Sequence variants of a minibinder against a Clostridium rubrerythrin domain protein

The target was the rubrerythrin diiron-binding domain-containing protein from Clostridium.

Target sequence: MDNLKAEVRKSFRTEMFAFGLYTVLGKQYKNFKPNFGEHLQEAGKQEHMHGRIFKHFYQKQYNIELKEEKVCIAVGKCVGHMLRPMPLNKKLKMISDNEAKVSVEIEKKIAEGGNKDYIKALKRILPDEIAHSKIYSEAFEAK

Starting binder sequence: SLFANAVANLDPDNPEDKEAVELVKAFSKDDQKEFDELVKNFPKDPDKVFDLVKEALKRMKKKKQ

Predicted structure:
């Protein structure tokens, strides 16, 4: 029980961070390839929606308001600016690898079962996280 | 340093950068060093970054009061 509460809050914070990060990267790399910047910003919007899903679950399940949304988004934006000199291929590889790790953990949690509403949320989120894990290969290895 | 890159690339007059500018201003020298280490290899555990930021913003908020 205590582990799920902390896990959901961490997931919420991480998704809001990812929204901020993808937003900044999408602007920085607007001209890298046709629609690439828009693709990153769309991935960011999906992360924002995931964060809102975790926020809703947390507040309903524990009757506690999560107020950290704006600060977590700001952290993501700050990291995006801090990493500007890092080559795109390197940082996109790191991001996609992290998204792949997250996808594997979500699959594991779904298979383990537990709180029905939480599992439903994970099933909704999983396809988007898998798609995000492929952004590097689509940008640098697809052809 | 990575922190210096954030300072160089943020526009304090751009409303989209407002929260990030406030975050950057809240950091002490020790916070900056710790943040650089956490981001240096891309944050594998973003909770440590969030905790550092949360404490820095609390300190800044107390200073304003």
């Amino acid at each position: 029980m205590d582990n799920l509460k902390a896990e959901v809050r961490k997931s919420f914070r991480t998704e809001m961070f990812a929204f901020g990060l993808y937003t900044v990267l999408g602007k920085q790399y607007k001209n890298f390839k046709p629609n690439f910047g828009e693709h990153l910003q769309e991935a960011g919007k999906q992360e924002h929606m995931h964060g809102r899903i975790f926020k809703h679950f947390y507040q309903k399940q524990y009757n506690i308001e999560l107020k950290e949304e704006k600060v977590c988004i700001a952290v993501g934006k700050c990291v995006g600016h801090m990493l500007r000199p890092m080559p795109l291929n390197k940082k996109l590889k790191m991001i996609s690898d992290n998204e792949a790790k997250v996808s594997v953990e979500i699959e594991k949690k779904i298979a383990e079962g537990g709180n029905k509403d939480y599992i439903k949320a994970l099933k909704r989120i999983l396809p988007d996280e898998i798609a995000h894990s492929k952004i590097y290969s689509e940008a640098f290895e697809a052809k | 340093s990575l922190f210096a890159n954030a300072v160089a690339n943020l526009d304090p007059d751009n409303p989209e950068d407002k929260e990030a500018v406030e975050l950057v201003k809240a950091f002490s020298k020790d916070d900056q060093k710790e943040f650089d280490e956490l981001v240096k290899n891309f944050p594998k555990d973003p909770d440590k970054v969030f905790d550092l930021v949360k404490e820095a913003l609390k300190r800044m908020k107390k200073k304003k009061q």

None of these binders was made or assayed, so every structure and every effect on binding is a prediction.

1. The starting design served as the first reference, the running best against which a variant was compared. Methionine went in place of Phe50, whose ring on binder helix 4 lay against the target's Arg13, Phe17, Cys72 and Val75. The variant underperformed in silico. No reliable binding arrangement emerged, which suggested that a flexible chain filled this patch less well than a flat aromatic ring.

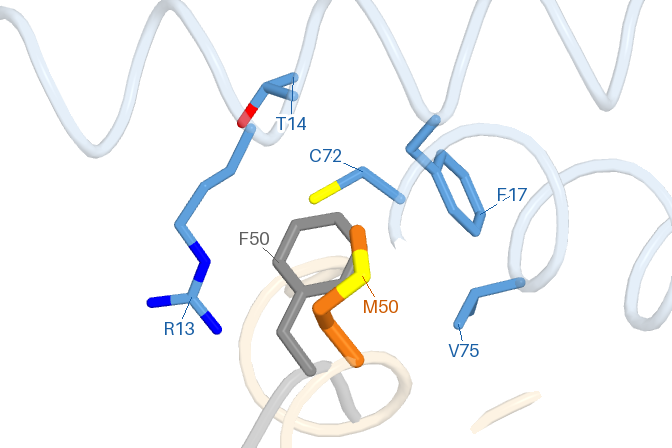
Methionine (orange) in place of binder Phe50 (gray), with target Arg13, Thr14, Phe17, Cys72 and Val75 in blue. Here and below, any dashes link polar atoms that lie close in one sampled model; the text goes by what most predictions agree on, which may be fewer bonds.

2. Lysine was put in place of Phe35, a helix 3 residue that touched target Cys78 and Met82. This swap underperformed the reference in silico. The binder's placement became uncertain, probably because a charge was costly to bury against those nonpolar, sulfur-containing side chains.

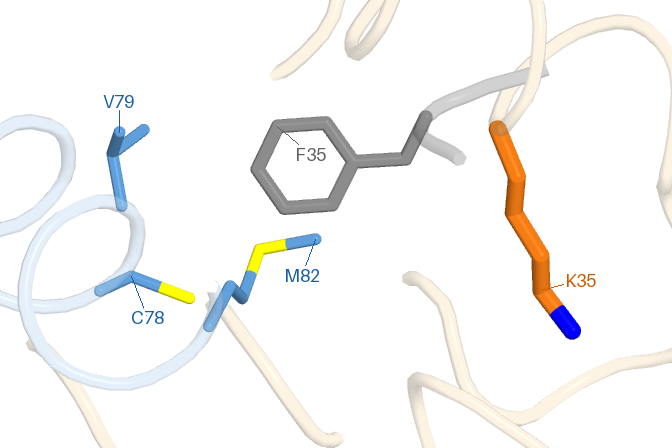
Lysine in place of Phe35, overlaid on the reference pose, with target Cys78, Val79 and Met82.

3. Three swaps came together: glutamate in place of Asp17, alanine in place of Asp47 and tyrosine in place of Phe50. Asp17 on helix 2 had grazed target His81, Asp47 on helix 4 had formed salt bridges with target Lys10 and Arg13, and Phe50 had covered the patch around target Phe17. In silico, the combination underperformed. It gave no dependable complex. The lost charge pairing or the added hydroxyl could each have been responsible.

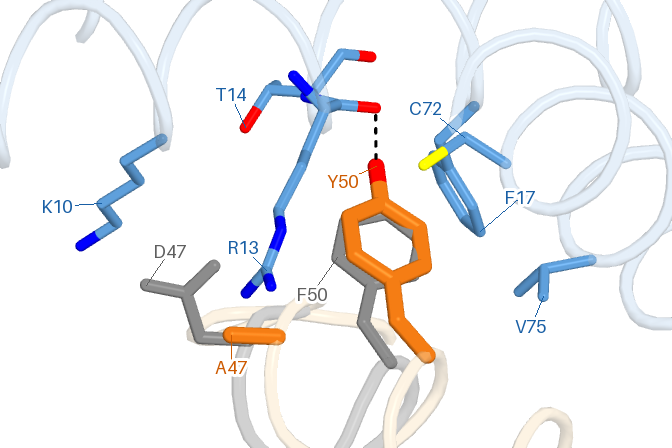
Tyrosine in place of Phe50 and alanine in place of Asp47, near target Lys10, Arg13 and Phe17.

4. Leucine went in place of Pro46, which sat early in helix 4 and only brushed target Thr14. The variant outperformed the starting design in silico by a wide margin and became the reference. Leu46 rested against target Thr14 and Phe17, likely extending the hydrophobic contact beside binder Phe50. Elsewhere, binder Leu23 reached target Ala74 and binder Pro43 reached target Asn98, while binder Asn5 lost its hold on target Met82 and Pro85.

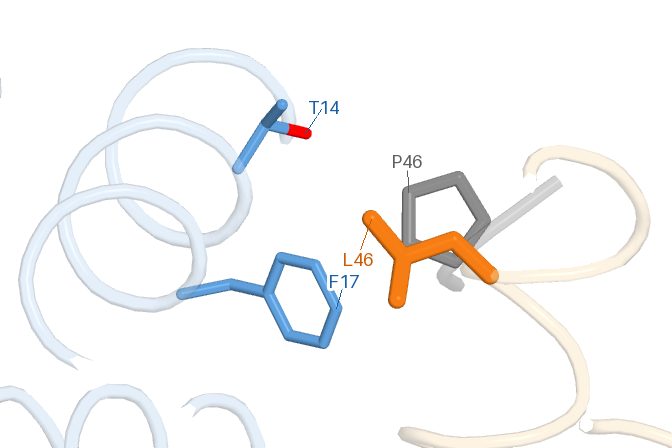
Leucine in place of Pro46, with target Thr14 and Phe17.

5. This variant had proline in place of Leu2 on helix 1 and methionine in place of Phe35. Both old residues touched target Met82, and Phe35 also met target Cys78 and Val79. The pair outperformed the reference in silico, and both swaps were carried forward. Pro2 and Met35 each contacted Met82, now joined by binder Phe3. Position 35 apparently did not require a ring, although neither swap could be credited alone.

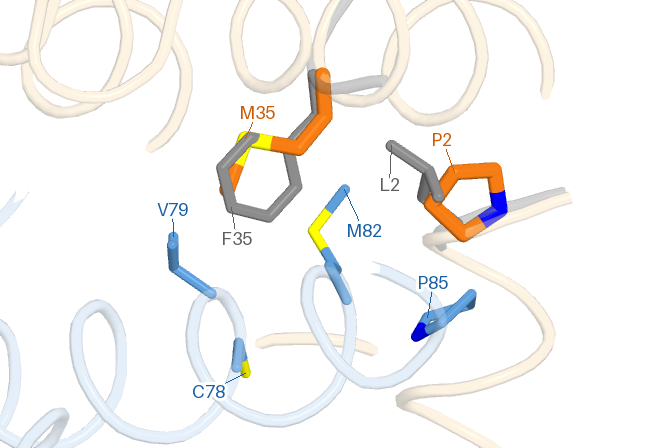
Methionine in place of Phe35 and proline in place of Leu2, with target Cys78, Val79, Met82 and Pro85.

6. Helix 4 received tyrosine in place of Phe50 and serine in place of Leu57. The phenylalanine had touched target Arg13, Phe17, Cys72 and Val75, and the leucine target Val71. The variant underperformed badly in silico. Tyr50 hydrogen-bonded to the Arg13 backbone but left the other residues of its patch, and Ser57 scarcely reached Val71. The new hydrogen bond seemed poor compensation for nonpolar contact lost at both positions.

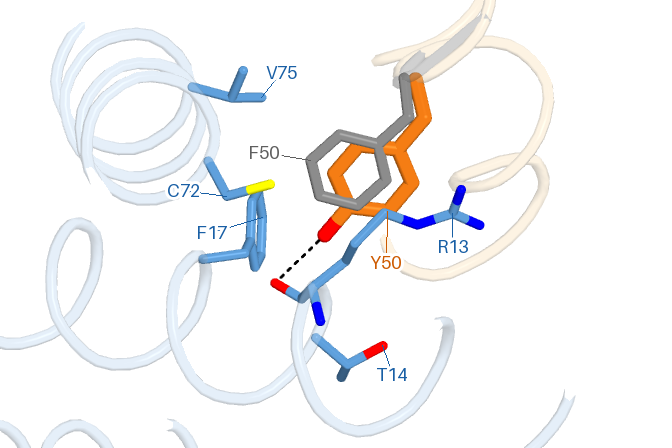
Tyrosine in place of Phe50, with target Arg13, Phe17, Cys72 and Val75.

7. The swaps were valine in place of Asn5, which skimmed target His81 and Pro85 from helix 1, and tyrosine in place of Leu23, which sat on target Ala74 and Val75 from helix 2. Together they underperformed in silico. Val5 met target Arg84, while Tyr23 kept Ala74 but traded Val75 for target Val71. The larger ring may have fitted poorly where leucine had sat, though its effect was not isolated.

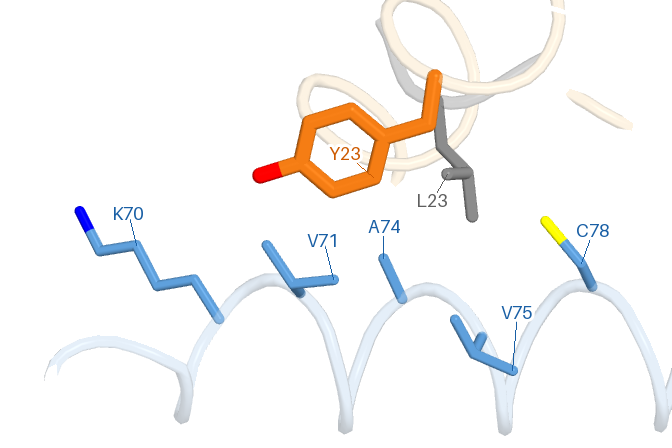
Tyrosine in place of Leu23, with target Val71, Ala74 and Val75.

8. Glutamate went in place of Leu23, tyrosine in place of Leu46 and asparagine in place of Asp47. Their former target partners were, respectively, Ala74 and Val75, Thr14 and Phe17, and salt-bridged Lys10. In silico this variant greatly underperformed the reference. The binder shifted on the target: Glu23 moved to Val71, Tyr46 touched Phe17 and Asn98, and Asn47 hydrogen-bonded to Lys10. Binder Glu16 lost its links to target Lys27 and Lys77. Charge on a nonpolar patch and extra bulk at position 46 were both plausible causes.

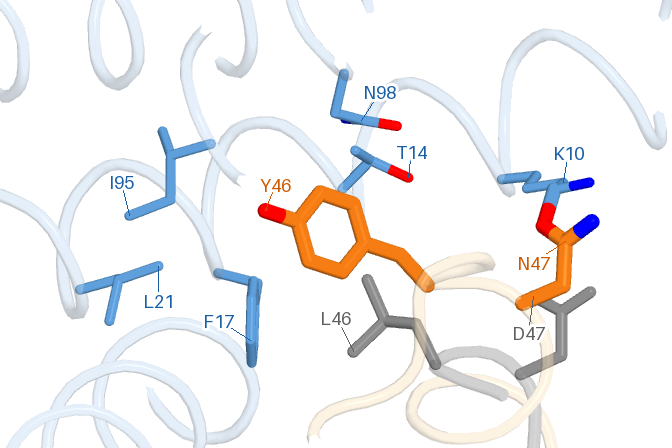
Tyrosine in place of Leu46 and asparagine in place of Asp47, with target Lys10, Thr14, Phe17 and Asn98.

9. Methionine was tried in place of Ala20, a helix 2 residue in faint contact with target Ala74 and Cys78. It underperformed in silico. Met20 reached target Lys77, Cys78 and His81, but binder Glu16 lost its backbone hydrogen bond with Lys77, and binder Asn9 and Glu19 parted from target His81 and Lys70. The longer side chain appeared to gain contacts at its neighbours' expense.

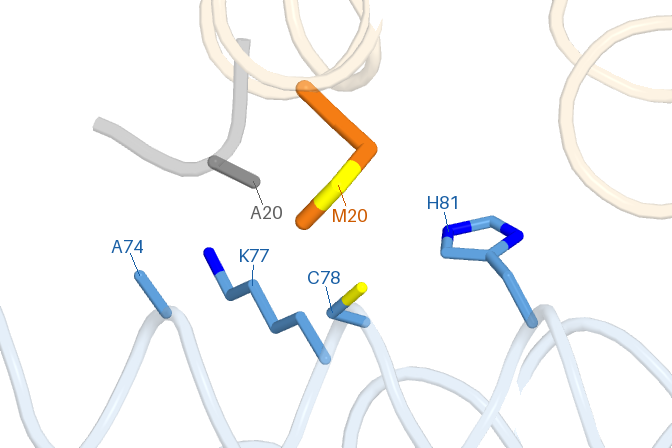
Methionine in place of Ala20, with target Ala74, Lys77, Cys78 and His81.

10. This variant combined valine in place of Pro2, lysine in place of Phe3 and glutamate in place of Asp47. Pro2 and Phe3 had leaned on target Met82, and Asp47 had paired with target Lys10. It underperformed severely in silico. With no trustworthy complex to inspect, a new charge beside Met82 was a reasonable suspect, but the other swaps could not be cleared.

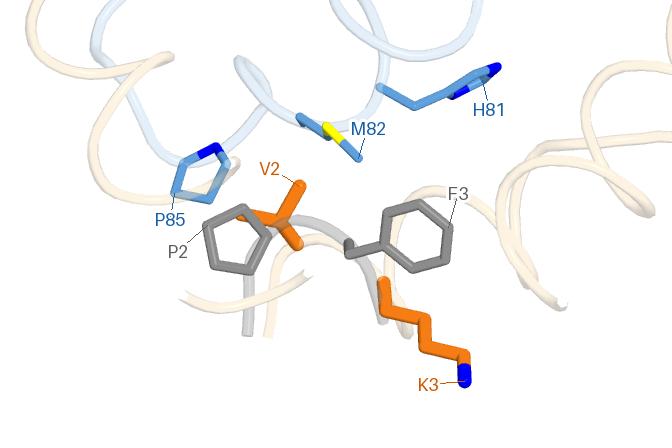
Valine in place of Pro2 and lysine in place of Phe3, with target His81, Met82 and Pro85.

11. Methionine went in place of Pro2, glutamate in place of Lys54 and alanine in place of Lys58. Pro2 had touched target Met82, whereas neither helix 4 lysine had a lasting partner on the target. The variant outperformed the reference in silico and replaced it. Met2 stayed on Met82 and Ala58 remained free. Glu54 formed salt bridges with target Arg9 and Arg13, despite lying near the like-charged target Glu68. A less positive helix 4 probably suited this basic stretch of the target, though Met2 may also have contributed.

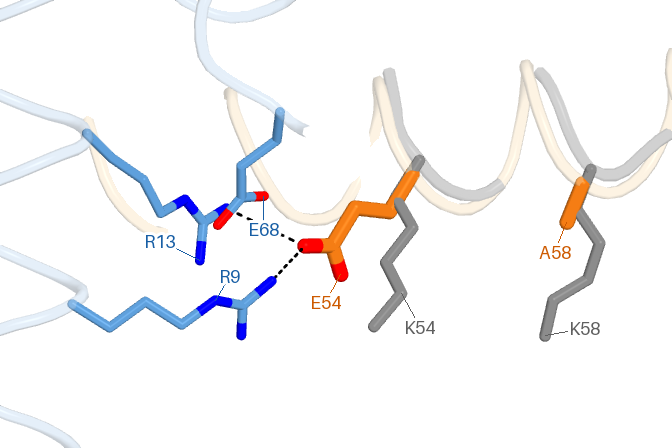
Glutamate in place of Lys54 and alanine in place of Lys58, with target Arg9, Arg13 and Glu68.

12. Glutamate was put in place of Phe50, which still lay against target Arg13, Phe17, Cys72 and Val75. By a large margin, the swap underperformed in silico. The binder could not be positioned with confidence. Any attraction to Arg13 was presumably outweighed by losing the ring and putting a carboxylate among nonpolar residues.

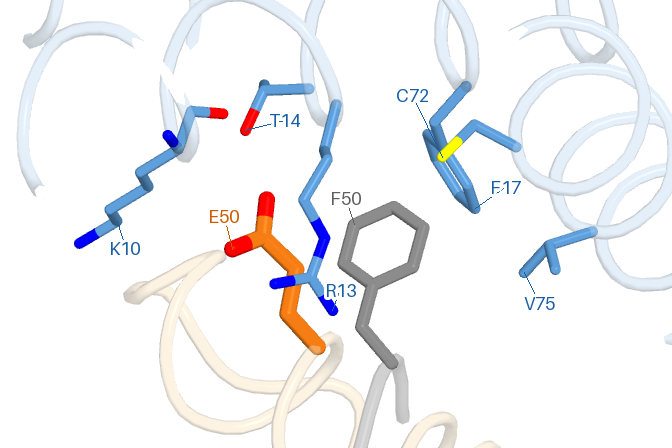
Glutamate in place of Phe50, overlaid on the reference pose, with target Arg13, Phe17, Cys72 and Val75.

13. Aspartate went in place of Asn14, in a loop, and glutamate in place of Lys25, on helix 2. Neither old residue had consistently touched the target. The variant roughly matched the reference in silico and was not kept. The new residues also stayed clear of the target, which likely explained why their charge mattered little.

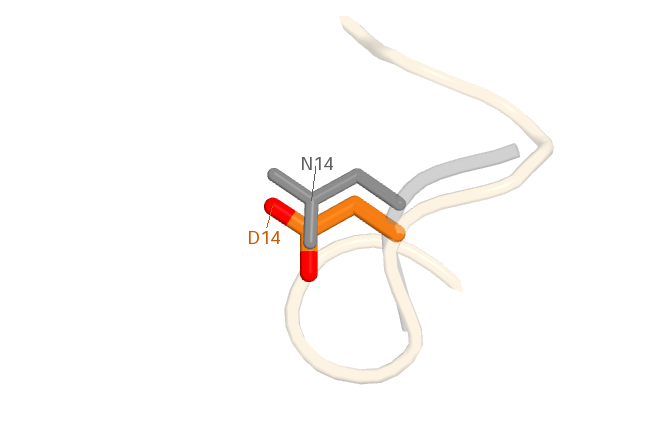
Aspartate in place of Asn14, with no target residue near enough to be drawn.

14. The swaps were glutamine in place of Leu10, a loop residue that grazed target His81, and alanine in place of Leu57, which covered target Val71. The result underperformed heavily in silico. Gln10 only brushed target Lys77, Cys78 and His81, and Ala57 made no stable contact. Binder Glu16 exchanged its usual links for a salt bridge to Lys77, and binder Leu23 left target Ala74. Uncovering Val71 may have hurt, as in variant 6, as may the disturbance around the loop.

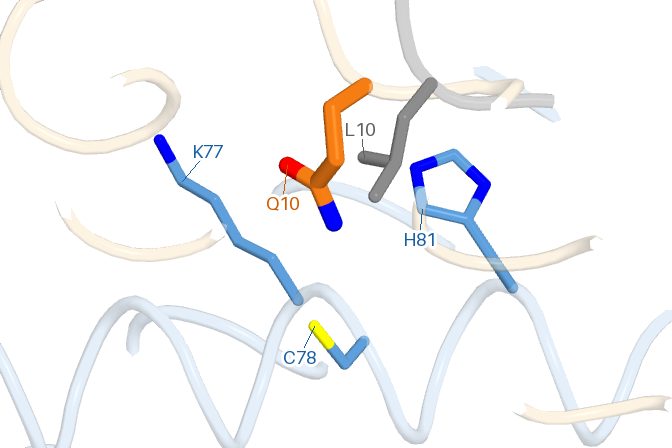
Glutamine in place of Leu10, with target Lys77, Cys78 and His81.

15. Glutamine was tried in place of Glu54, which formed salt bridges with target Arg9 and Arg13 and sat close to target Glu68. In silico the two designs performed about equally, so Glu54 stayed. Gln54 made only glancing contact with Arg13 and Glu68. The salt bridges therefore seemed to offer little net benefit, perhaps because repulsion from Glu68 offset them, and they were unlikely to explain the gain in variant 11.

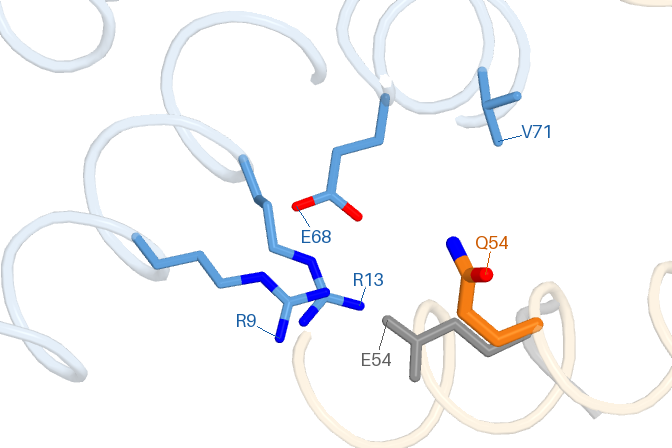
Glutamine in place of Glu54, with target Arg9, Arg13, Glu68 and Val71.

16. Lysine went in place of Glu16 and glutamate in place of Met35. From helix 2, Glu16 had made a salt bridge with target Lys27 and a backbone hydrogen bond with target Lys77, while Met35 had touched target Met82. This pair strongly underperformed in silico. No convincing bound arrangement was found. Repulsion between lysines and a charge against Met82 were both likely liabilities.

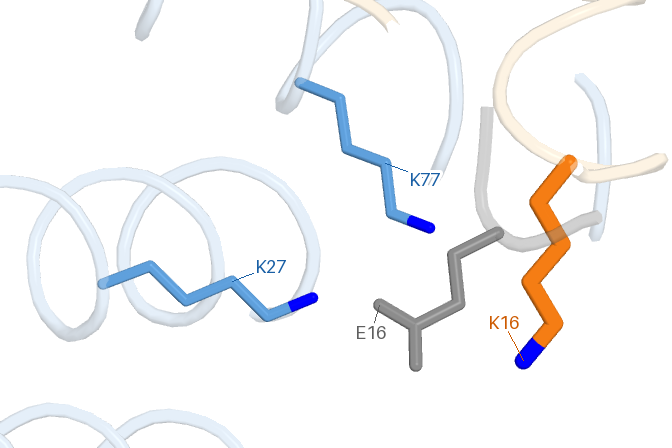
Lysine in place of Glu16, overlaid on the reference pose, with target Lys27 and Lys77.

17. This variant carried histidine in place of Ala6, on helix 1 against target His81 and Met82, and aspartate in place of Glu19, on helix 2 against target Lys70. It underperformed the reference by far in silico. His6 touched target Cys78 and hydrogen-bonded to His81 but no longer met Met82. Asp19 kept Lys70, and binder Glu16 lost its hydrogen bond with target Lys77. The ring may have been too bulky for position 6, though the shorter acid could have shared the blame.

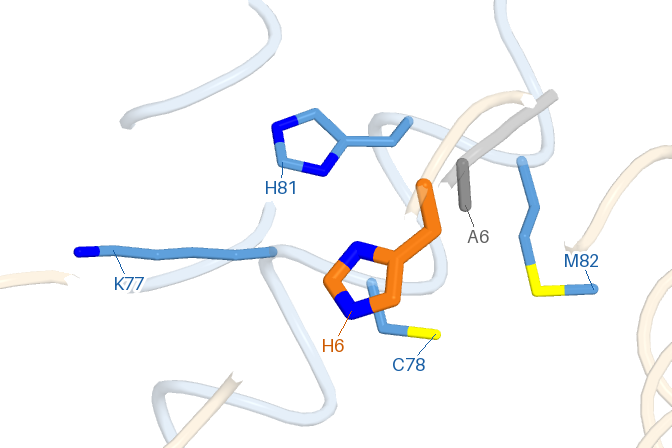
Histidine in place of Ala6, with target Lys77, Cys78, His81 and Met82.

18. Leucine went in place of Ala6, methionine in place of Leu23 and glutamine in place of Met35. On the target, Ala6 had touched His81 and Met82, Leu23 had touched Ala74 and Val75, and Met35 had touched Met82. In silico, the trio underperformed sharply. The complex was too uncertain for contacts to explain this, but crowding at position 6 and polarity at position 35 were possibilities.

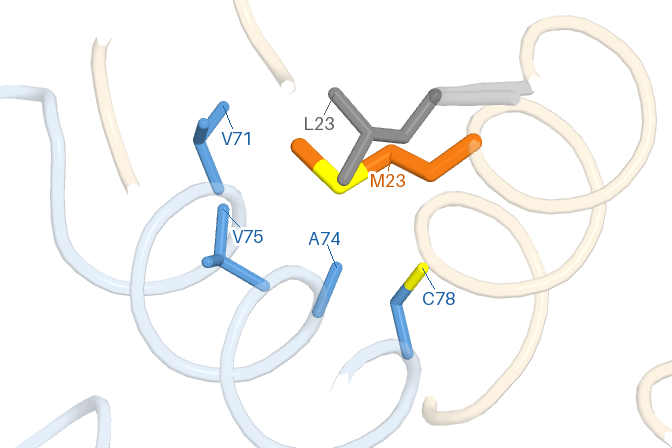
Methionine in place of Leu23, with target Val71, Ala74, Val75 and Cys78.

19. The swaps were methionine in place of Phe3, a partner of target Met82, and glutamine in place of Leu23, a partner of target Ala74 and Val75. The variant greatly underperformed in silico. Met3 held on to Met82, but Gln23 merely skimmed target Val71 and the binder moved. Binder Asp17 paired with target Lys77, while binder Glu16 lost its links and binder Ala6 left target His81. As in variant 8, a polar residue at position 23 may have unseated helix 2.

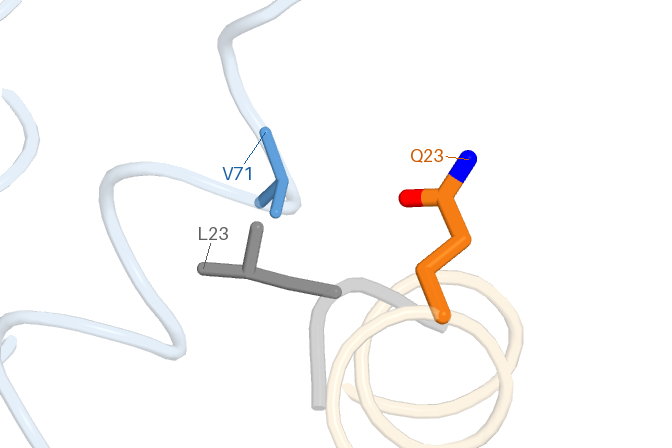
Glutamine in place of Leu23, with the old binder overlaid on the new pose beside target Val71.

The best design overall was variant 11, which far outperformed the starting design in silico. It carried methionine in place of Leu2, methionine in place of Phe35, leucine in place of Pro46, glutamate in place of Lys54 and alanine in place of Lys58.

Final binder sequence: SMFANAVANLDPDNPEDKEAVELVKAFSKDDQKEMDELVKNFPKDLDKVFDLVEEALARMKKKKQ

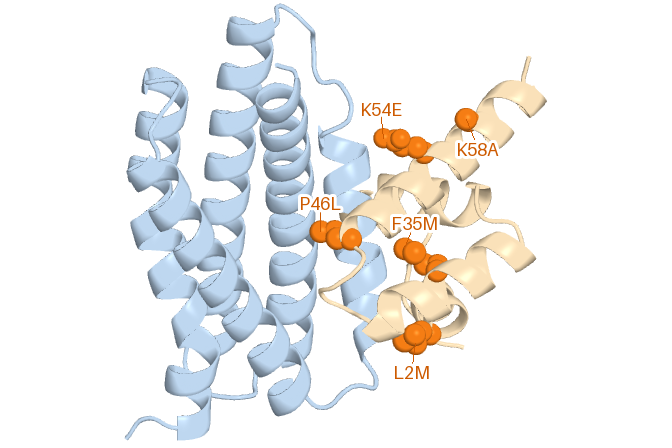
The final complex, with the target pale blue, the binder pale orange and side chains that differ from the start as orange spheres.

For this target, the predictions favored a broad nonpolar contact around its Phe17 and Val75. The clearest preferences in the binder, each isolated by single swaps, were phenylalanine over methionine or glutamate at position 50 and leucine over proline at position 46. Binder Val39 and Phe42, never varied, extended this surface toward target Val79, Leu83, Met94 and Ile95. Leucine also appeared preferable at binder position 23, against target Ala74 and Val75, and at 57, against target Val71, although these were changed only alongside other swaps.

Around target Met82, the predictions favored nonpolar side chains at binder positions 2, 3 and 35, with a small alanine at 6. At the edges, the best models paired binder Glu16 with target Lys27 and binder Asp47 with target Lys10, while position 54 accepted glutamate or glutamine. The predictions argued against charged or polar residues on the hydrophobic patches, against tyrosine for Leu23, Leu46 or Phe50, and against extra bulk at positions 6 and 20, though much of that evidence came from combined swaps. A new hydrogen bond or contact was no sign of better predicted binding when it displaced the packing already there.